# Reading a Binder Interface, One Replacement at a Time

Target, the flagellar hook-length control protein-like C-terminal domain-containing protein from a Rhodospirillaceae bacterium: MADSLHQMTAEYVPAQDRILFRVNTQDKLEYRVWLTRRLVRNLWGVAVKSFEAKPEVTEQPRPQVKQAMMSMQHQQAVQSSNFKQKRDTDTKPAPESVTPLLAVATQISQVNETTIRLTFVTAEGKAVNLQLNEDMLHAVCHIMQTAADRAGWDLQLSVGDAAAVPHTEASQVH

Starting binder, a 63-residue minibinder: NSKSYLLEIGIPDEDNGKYKYYRLLDLEEFDDNISEELFKEIISVIKKYFKKKYGDKFIIKIQ

Structure prediction before any mutation:
């Protein structure tokens, strides 16, 4: 059952060599999903395809313009997000994820013009469905990139072309 | 010699009547990687995107 999202976090857990993805809903339930290196790589692929499919990107005839648009949209979403929001402590585990579920597959589908469904599926066929807007999907990508970097997984995750990607520090201007 | 162009967007901050600025793109100089024509096309597309999203309530700076 998909619910309104409230908070998302991603933590690399060295003992498991996995990322623990936690999602709190407005009704104070917490979904818990284990993400492997392979799952994160696959998630990134489907997320980039979702970003590439947006009308503002598909309308552009040239690949470099598409990549610049994607990079710009990603940076705006990330810079508008509050990643230091305190995690609520009065939540309880959703019935399906009292023990964190191990995702073996993920998919993204467009529900309507403003809503995206992100799905994680276990080997047993259980599914966690999250309804997101585009800004939230960018935020998922950002926290996954951060956690994968801490994990040392060397996945080289990016949104947009390197030639159009903003630098993380102030450029020298002459 | 290479140059980089920083694209910033200013959005009104309703709390204080000023603008919040976001650094969105750092484009490379056109001689080696991005032609002047491609650069102008990227800026034009970005302006159209922000005008659609914010109307006339935004500022674009290129540095």
């Amino acid at each position: 059952m998909a619910d309104s999202l409230h908070q998302m976090t991603a933590e690399y857990v060295p003992a498991q060599d996995r990322i623990l993805f936690r999602v709190n809903t407005q009704d104070k339930l917490e979904y818990r999903v284990w993400l492997t290196r392979r799952l994160v790589r696959n998630l990134w692929g489907v997320a980039v395809k979702s970003f590439e499919a947006k009308p503002e990107v598909t309308e552009q005839p040239r690949p470099q313009v598409k990549q610049a648009m994607m990079s710009m949209q990603h940076q705006q979403a990330v810079q508008s997000s509050n990643f230091k929001q305190k995690r609520d402590t009065d939540t309880k585990p959703a019935p399906e994820s009292v023990t964190p579920l191990l995702a073996v597959a993920t998919q993204i589908s467009q529900v309507n013009e403003t809503t995206i469904r992100l799905t994680f599926v276990t080997a047993e066929g259980k599914a966690v469905n999250l309804q997101l807007n585009e800004d939230m999907l960018h935020a998922v990508c950002h926290i996954m990139q951060t956690a994968a970097d801490r994990a040392g997984w060397d996945l080289q995750l990016s949104v947009g072309d390197a030639a159009a990607v903003p630098h993380t520090e102030a450029s020298q201007v002459h | 010699n290479s140059k980089s162009y920083l694209l910033e967007i200013g959005i009104p901050d309703e709390d204080n009547g000023k603008y919040k600025y976001y650094r969105l793109l750092d484009l490379e100089e056109f001689d080696d990687n991005i032609s002047e024509e491609l650069f102008k096309e990227i800026i034009s597309v970005i302006k159209k995107y922000f005008k659609k999203k914010y109307g006339d309530k935004f500022i674009i700076k290129i540095q």

No experiment stands behind what follows: the structures are computed, and each effect is called by how a structure prediction model rates the interface. Whether any of these designs really binds is unknown.

The target offers a largely helical site. V65, A68, M69 and M72 give it a greasy centre; E56, E59, R62, Q64, Q76 and Q79 surround that with charged and polar groups. Loop residues, among them D161 and P166, lie at one side. In the starting model, the binder's helix 1 covers the centre with V45, I46, Y49 and F50, while E41 pairs with R62. Its strand 2 brings L24 and L25 to M72, and the backbone of R23 hydrogen-bonds to Q79.

Each round tests its replacements on the baseline, the best design so far.

## 1. S4L + D26L + L38Y + V45L

Problem: Two replacements, S4L and D26L, fall where the binder has no steady contact with the target. The other two are on helix 1, where L38 meets R62 and Q64, and V45 meets Q60, V65 and M69. What do four larger side chains do?

Solution: The design comes out far behind in the prediction, and the baseline stays. The model no longer settles on an interface, so the new contacts can't be read. One inference is that L45, bulkier than valine, crowds the helix against the target, but the four changes aren't separated.

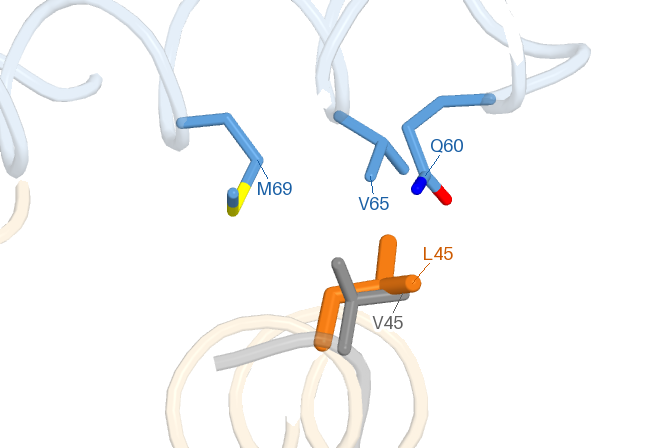
V45L, with the old side chain gray, the new one orange and target residues Q60, V65 and M69 blue; the variant is laid onto the earlier design's pose. Only one of the repeated predictions is pictured each time, with dashes for its possible hydrogen bonds; the text counts only contacts that most of the models share.

## 2. L27A + I46V + Y49I + F50I

Problem: Helix 1 presses I46, Y49 and F50 against M72, with Y49 also reaching E56 and M69, and F50 reaching Q76. L27, in a loop, has no steady contact. Can smaller aliphatic side chains do the work of the two aromatics?

Solution: Far behind in the prediction, so nothing is carried forward. No dependable pose remains to compare. Losing two broad aromatic rings at once probably leaves the methionines less well covered, though I46V and L27A may share the blame.

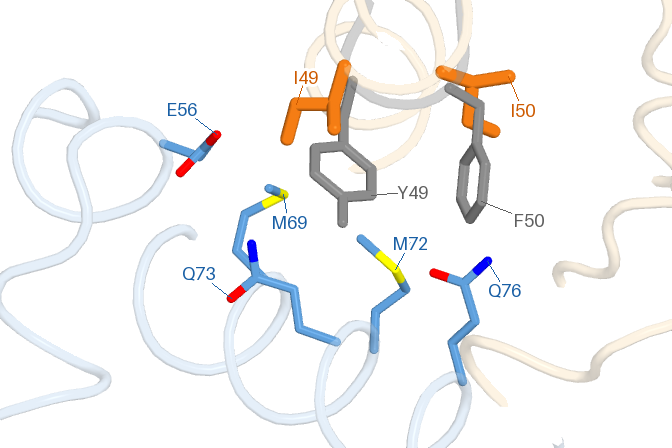
Y49I and F50I near target residues E56, M69, M72, Q73 and Q76, with the variant laid onto the earlier design's pose.

## 3. S4G + R23D + L24D + L25I

Problem: Now strand 2. L24 lies on M72, Q75 and Q76; L25 on S71 and M72; R23 holds Q79 through its backbone. S4 is away from the target. What happens when two acids and an isoleucine arrive here?

Solution: This too comes out far behind, and the baseline is unchanged. The model offers no reliable interface. A charged D24 is likely a poor partner for M72, which favors greasy company, but the round can't isolate it.

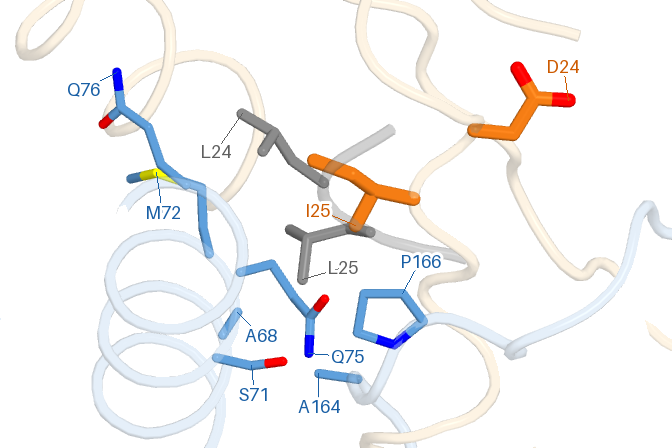
L24D and L25I near target residues A68, S71, M72, Q75, Q76, A164 and P166, with the variant laid onto the earlier design's pose.

## 4. Y49Q + K53R

Problem: Y49 covers E56, M69 and M72, and K53 hydrogen-bonds to Q76. Replace the first with a polar, non-aromatic side chain and the second with another positive one. Does the helix still hold?

Solution: In the prediction it falls far behind, and both replacements are dropped. The binding pose is lost to confident modelling. Since K53R keeps its charge, Y49Q is the likelier culprit: glutamine is a weaker match for two methionines. That remains an inference.

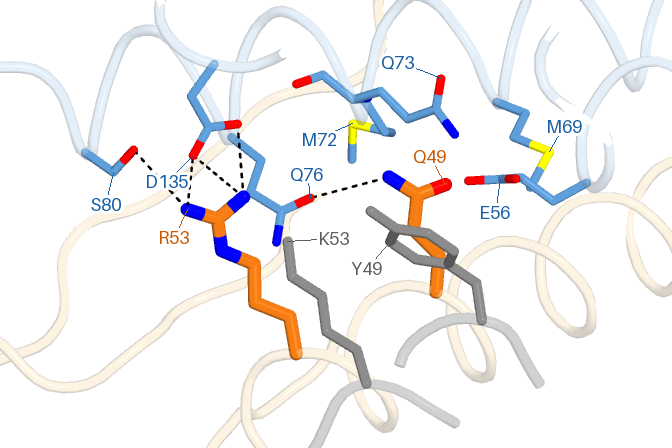
Y49Q and K53R near target residues E56, M69, M72, Q73, Q76, S80 and D135.

## 5. D31S + L38I + V45A + I60L

Problem: D31 and I60 have no steady target contact. L38 and V45 do, and here they become a differently branched side chain and a much smaller one. Does trimming helix 1 cost the interface?

Solution: The design comes out ahead in the prediction and becomes the new baseline, carrying all four replacements. I38 keeps R62 and Q64, while A45 retains only M69. The pose shifts: E37 forms a salt bridge with R62, E41 now also lies against R62 but leaves V65, and N33's backbone hydrogen-bonds to Q64. Perhaps the smaller A45 gives the helix room to resettle; no single change earns the credit.

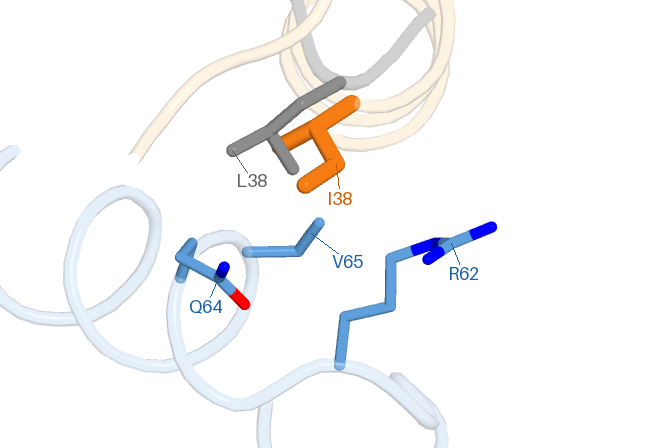
L38I near target residues R62, Q64 and V65.

## 6. E41D + Y49L

Problem: E41 both pairs with R62 and lies along it. Y49 touches E56, M69, M72 and Q73. What if the acid gets shorter and the aromatic becomes leucine?

Solution: Behind in the prediction; the baseline stands. D41 keeps the salt bridge but loses the packing, and L49 gives up M72 and Q73. The salt bridge between K52 and E56 also disappears. Leucine's smaller surface plausibly explains the lost coverage at 49.

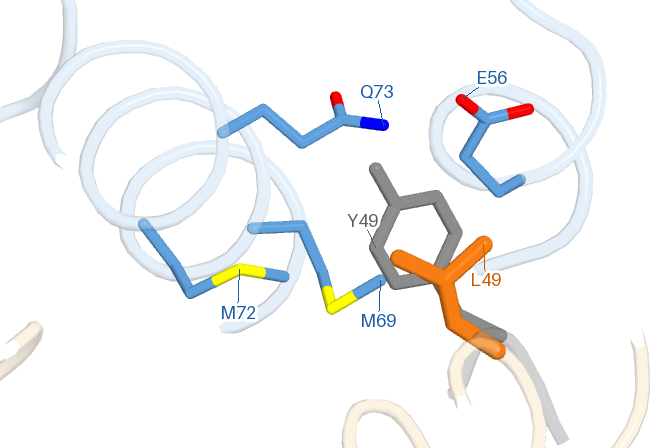
Y49L near target residues E56, M69, M72 and Q73.

## 7. R23V + L24F + N33M + A45Y

Problem: R23 holds Q79 by its backbone and rests on V165; L24 covers M72, Q75 and Q76; N33's backbone reaches Q64; A45 touches M69. Could four greasier side chains grip harder?

Solution: Far from it: the design lands far behind in the prediction and is set aside. Its contacts can't be trusted enough to describe. Tyrosine is far larger than the alanine it replaces at 45, so crowding is a reasonable suspicion, not a proven cause.

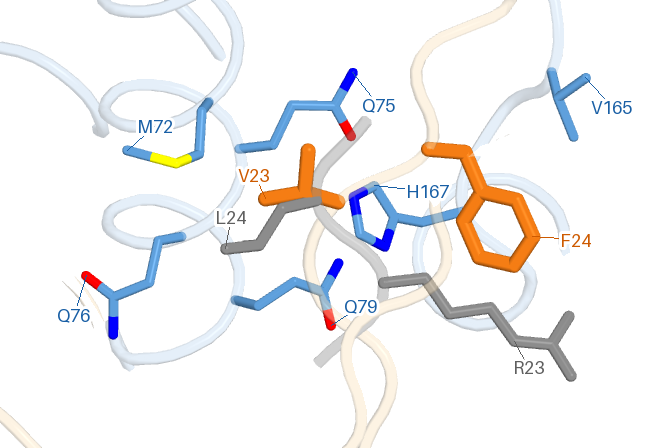
R23V and L24F near target residues M72, Q75, Q76, Q79, V165 and H167.

## 8. R23Q + Y49W

Problem: One replacement removes a positive charge from strand 2, and the other enlarges the aromatic at 49. If the ring stays, does the interface?

Solution: The prediction puts this design behind, so the baseline holds. W49 keeps all four of tyrosine's partners, E56, M69, M72 and Q73. Q23 keeps the backbone bond to Q79 but loses V165, and L24 loses Q75. These small losses may contribute, but the contacts don't settle why the design slips.

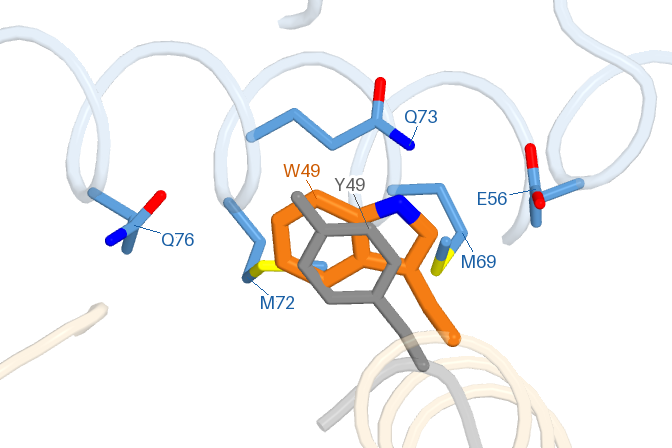
Y49W near target residues E56, M69, M72, Q73 and Q76.

## 9. R23D + D26W + K48R + Y54F

Problem: K48 forms a salt bridge with E59, and Y54 hydrogen-bonds to Q76. D26 only grazes A162 and A163, while R23 meets Q79 and V165. Can new strand contacts outweigh changes on the helix?

Solution: Not here: the design comes out behind in the prediction, and the baseline remains. D23 gains H167, and W26 gains V165 and H167. Yet R48 loses E59, and F54 loses its hydrogen bond, as expected without a hydroxyl. More contacts don't guarantee a better rating.

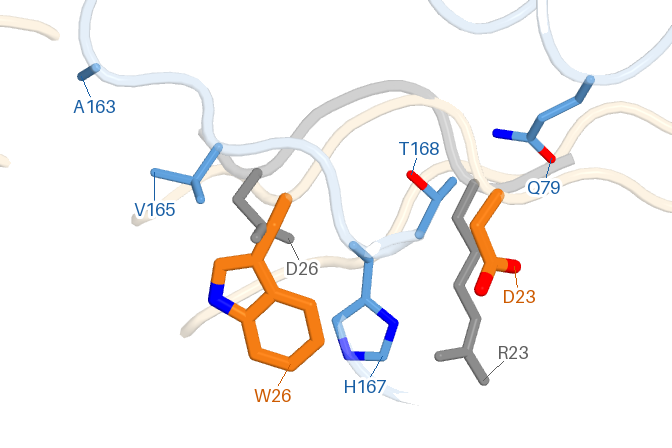
R23D and D26W near target residues Q79, A163, V165, H167 and T168.

## 10. L25M + I38Q + E41W + I46L

Problem: Four contact positions change together: L25 on S71 and M72, I38 on R62 and Q64, E41 paired with R62, and I46 on M72. How much rearrangement can the site absorb?

Solution: The result is far behind in the prediction, and none of it is kept. No interface is modelled with confidence. E41W removes the negative charge facing R62, a likely cost, although the other three replacements could matter as much.

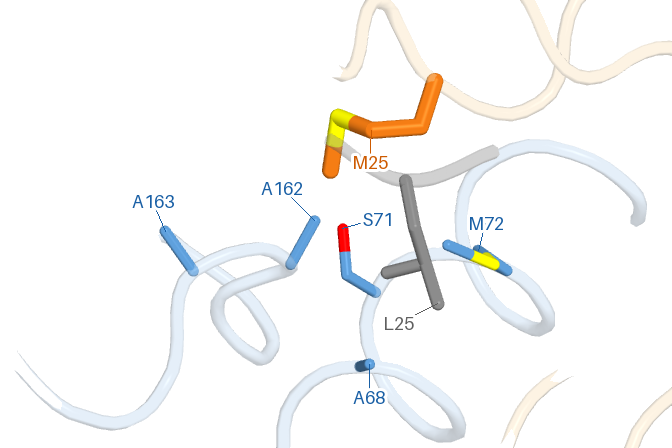
L25M near target residues A68, S71, M72, A162 and A163.

## 11. E29N + N33P

Problem: Both replacements are in the loop before helix 1. E29 has no steady contact, and N33's backbone hydrogen-bonds to Q64. Is proline, which restricts the backbone, acceptable here?

Solution: Yes, the design comes out ahead in the prediction, and both replacements join the baseline. N29 makes slight contact with A163 and A164, while P33 only brushes Q64. The pose shifts, bringing L6 and R23 onto P166 and pairing the backbones of D26 and A164. A stiffer loop may favor this pose, but the two changes aren't separated.

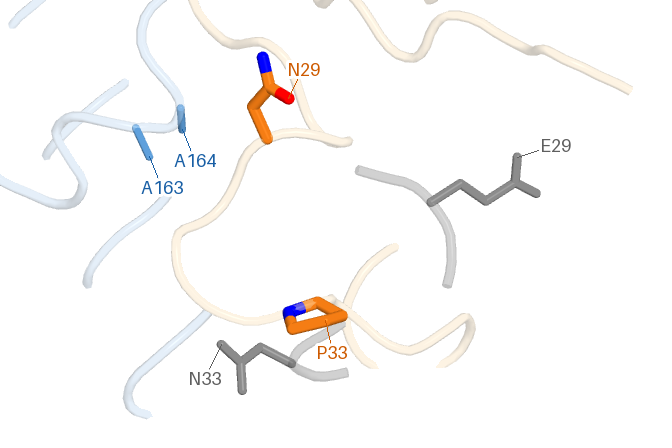
N33P and E29N near target residues A163 and A164, with the old binder laid onto the new pose.

## 12. I38W + Y49V

Problem: I38 sits on R62 and Q64; Y49 on E56, M69, M72 and Q73. Make the first much larger and the second much smaller. Do the changes balance?

Solution: They don't: the design falls far behind in the prediction, and the baseline is kept. W38 holds both its partners, and V49 loses only Q73. Elsewhere, L6 leaves P166, D32's backbone leaves Q64, and E37 loses its salt bridge with R62. Tryptophan's bulk may disturb that neighborhood.

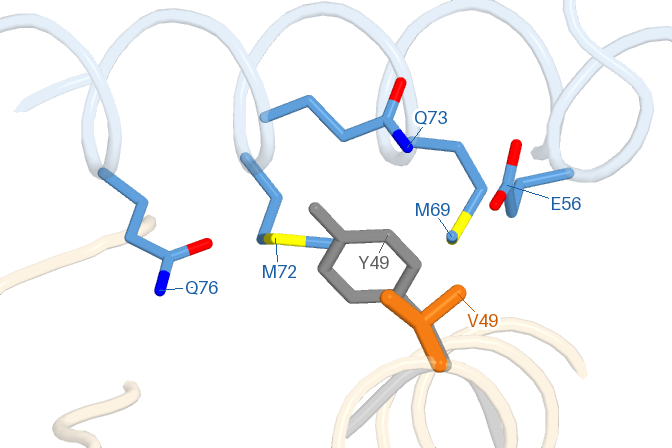
Y49V near target residues E56, M69, M72, Q73 and Q76.

## 13. N29E + S31D + P33N + A45V

Problem: In the current model S31 hydrogen-bonds to D161 through both backbone and side chain. This round restores the starting residues at 29, 31, 33 and 45. Were those earlier changes dispensable?

Solution: Together, apparently not: reverting them comes out far behind in the prediction. V45 regains Q60 and V65, E41 regains V65, and E29 rests on A163. But D31 loses D161, L6 and R23 lose P166, and Y22 loses S80. Two like charges, D31 and D161, probably repel.

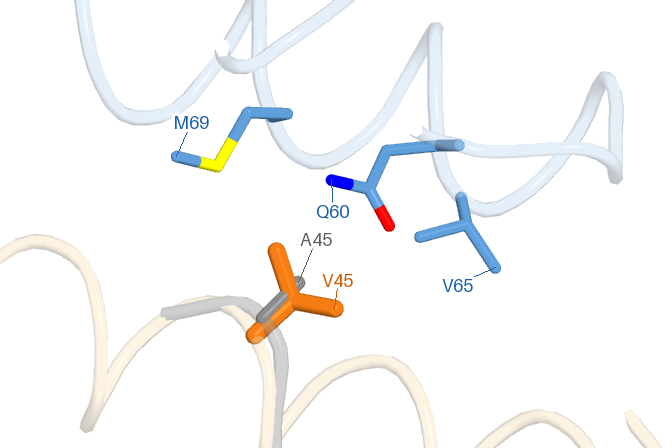
A45V near target residues Q60, V65 and M69.

## 14. L25I + K53Y

Problem: L25 now touches A68, S71 and M72, and K53 bonds to Q76. Does a reshaped greasy side chain, paired with a lysine-to-tyrosine swap, matter?

Solution: Hardly: the design comes out level with the baseline in the prediction, so the baseline stays. I25 loses A68 but keeps S71 and M72. Y53 exchanges its hydrogen bond to Q76 for one to E56, and that trade may be why little changes.

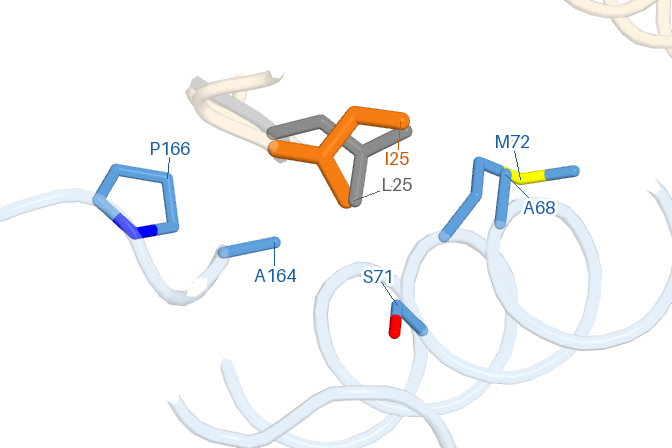
L25I near target residues A68, S71, M72, A164 and P166.

## 15. D26L + Y54D

Problem: D26 pairs backbone to backbone with A164, and Y54 hydrogen-bonds to Q76. What follows when the acid turns greasy and the tyrosine turns acidic?

Solution: The design comes out behind in the prediction and isn't adopted. L26 lands on A68 but loses the A164 pairing; D54 has no steady contact. The pose shifts, adding Y22 to Q76 and L25's backbone to Q75, while L6 and R23 lose P166 and L25 loses S71. Aspartate is probably too short to replace tyrosine's reach.

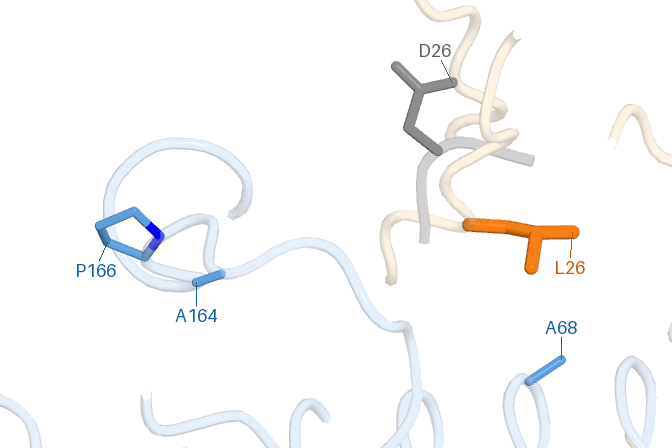
D26L near target residues A68, A164 and P166.

## 16. P33E + Y54L

Problem: P33 only brushes Q64, while Y54 bonds to Q76. Can a charged loop residue and a greasy helix residue stand in?

Solution: Behind again in the prediction, with the baseline untouched. E33 brushes Q64 much as proline does. L54, lacking a hydroxyl, loses Q76. L6 and R23 also part from P166, and L24 from Q75. Giving up proline's stiffness may loosen the loop, though the Y54L loss is mixed in.

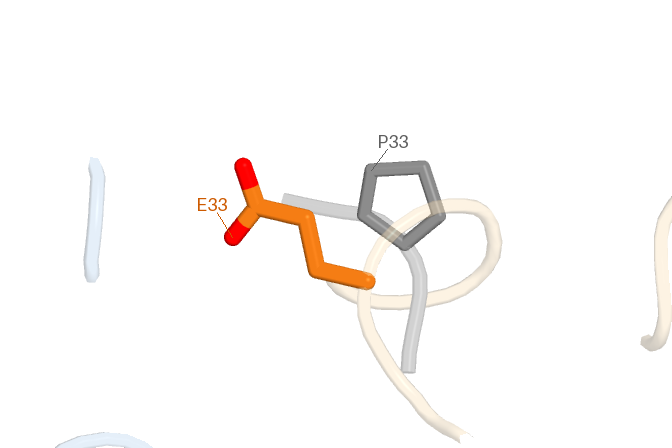
P33E, with no target residue close enough to be drawn.

## 17. D13S + Y21S + I46F + Y49L

Problem: D13 and Y21 don't touch the target. I46 meets M72, and Y49 meets E56, M69, M72 and Q73. Can an aromatic at 46 make up for losing one at 49?

Solution: It doesn't in this combination, which comes out behind in the prediction; the baseline continues. F46 keeps M72, but L49 loses it, and K52 loses its salt bridge with E56. L25 gains A164. Leucine's smaller surface is again a plausible weakness.

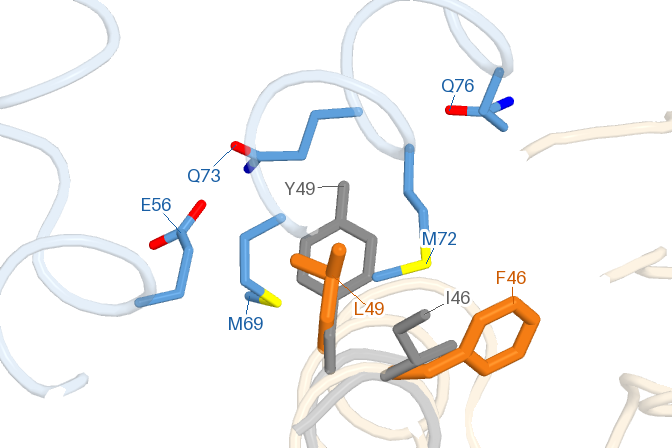
Y49L and I46F near target residues E56, M69, M72, Q73 and Q76.

## 18. E8S + F50Y

Problem: E8 has no steady target contact. F50 lies on M72 and Q76, one greasy and one polar. What does a hydroxyl on that ring change?

Solution: The design comes out ahead in the prediction, and both replacements are carried forward. Y50 keeps M72 and Q76 and adds a hydrogen bond to Q76; Y22 reaches Q76 too. In exchange, Y49 loses Q73, K52 loses E56, and K53 loses Q76. A ring with a polar tip plausibly suits this mixed spot, although E8S isn't tested apart.

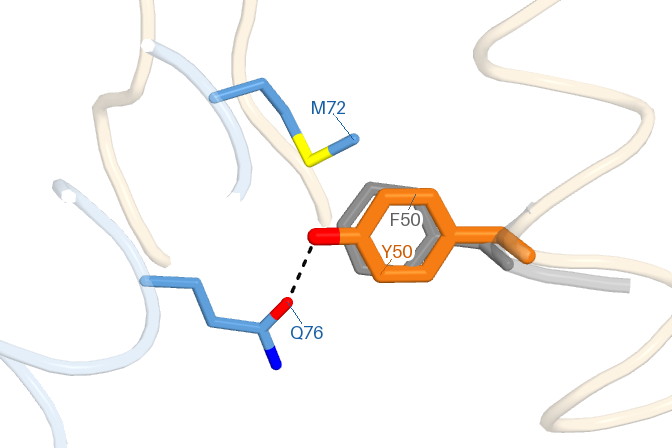
F50Y near target residues M72 and Q76.

## The final design and what the target wants

The last baseline is the best overall, and it comes out far ahead of the start in the prediction: NSKSYLLSIGIPDEDNGKYKYYRLLDLENFSDPISEEIFKEIISAIKKYYKKKYGDKFILKIQ

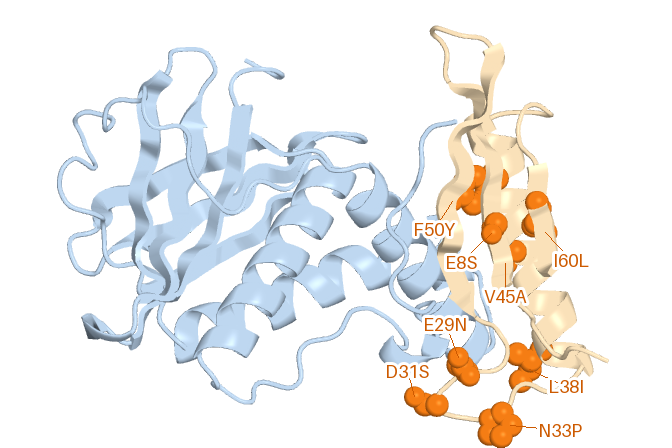
The whole final complex, with the target pale blue, the binder pale orange, and side chains that differ from the start shown as orange spheres.

The predictions favor a greasy helix face with polar edges. At 49, keep tyrosine over E56, M69 and M72: I, Q, L, W and V all come out behind, though always alongside other changes. At 50, an aromatic that can also hydrogen-bond to Q76 looks best. At 45, stay small; alanine is in the leading design, and every round with a larger residue there falls far behind. At 38, isoleucine suits R62 and Q64, while rounds with Y, Q or W fail badly. Keep I46 on M72.

Charge matters at the edges. E41 and E37 face R62, and K48 faces E59; shortening or removing the acid at 41 appears only in losing rounds.

On strand 2, keep L24 greasy against M72, and avoid aspartate there. Position 25 seems to tolerate isoleucine. Leave R23 and D26 alone: their backbones hold Q79 and A164, and no replacement at either position appears in a winning round. In the loop, S31 suits D161 better than a second acid would, and P33 belongs to the favored combination.

Above all, don't just count contacts. Several designs gain new ones and still fall behind, so a replacement has to suit its neighbors and preserve the pose around it.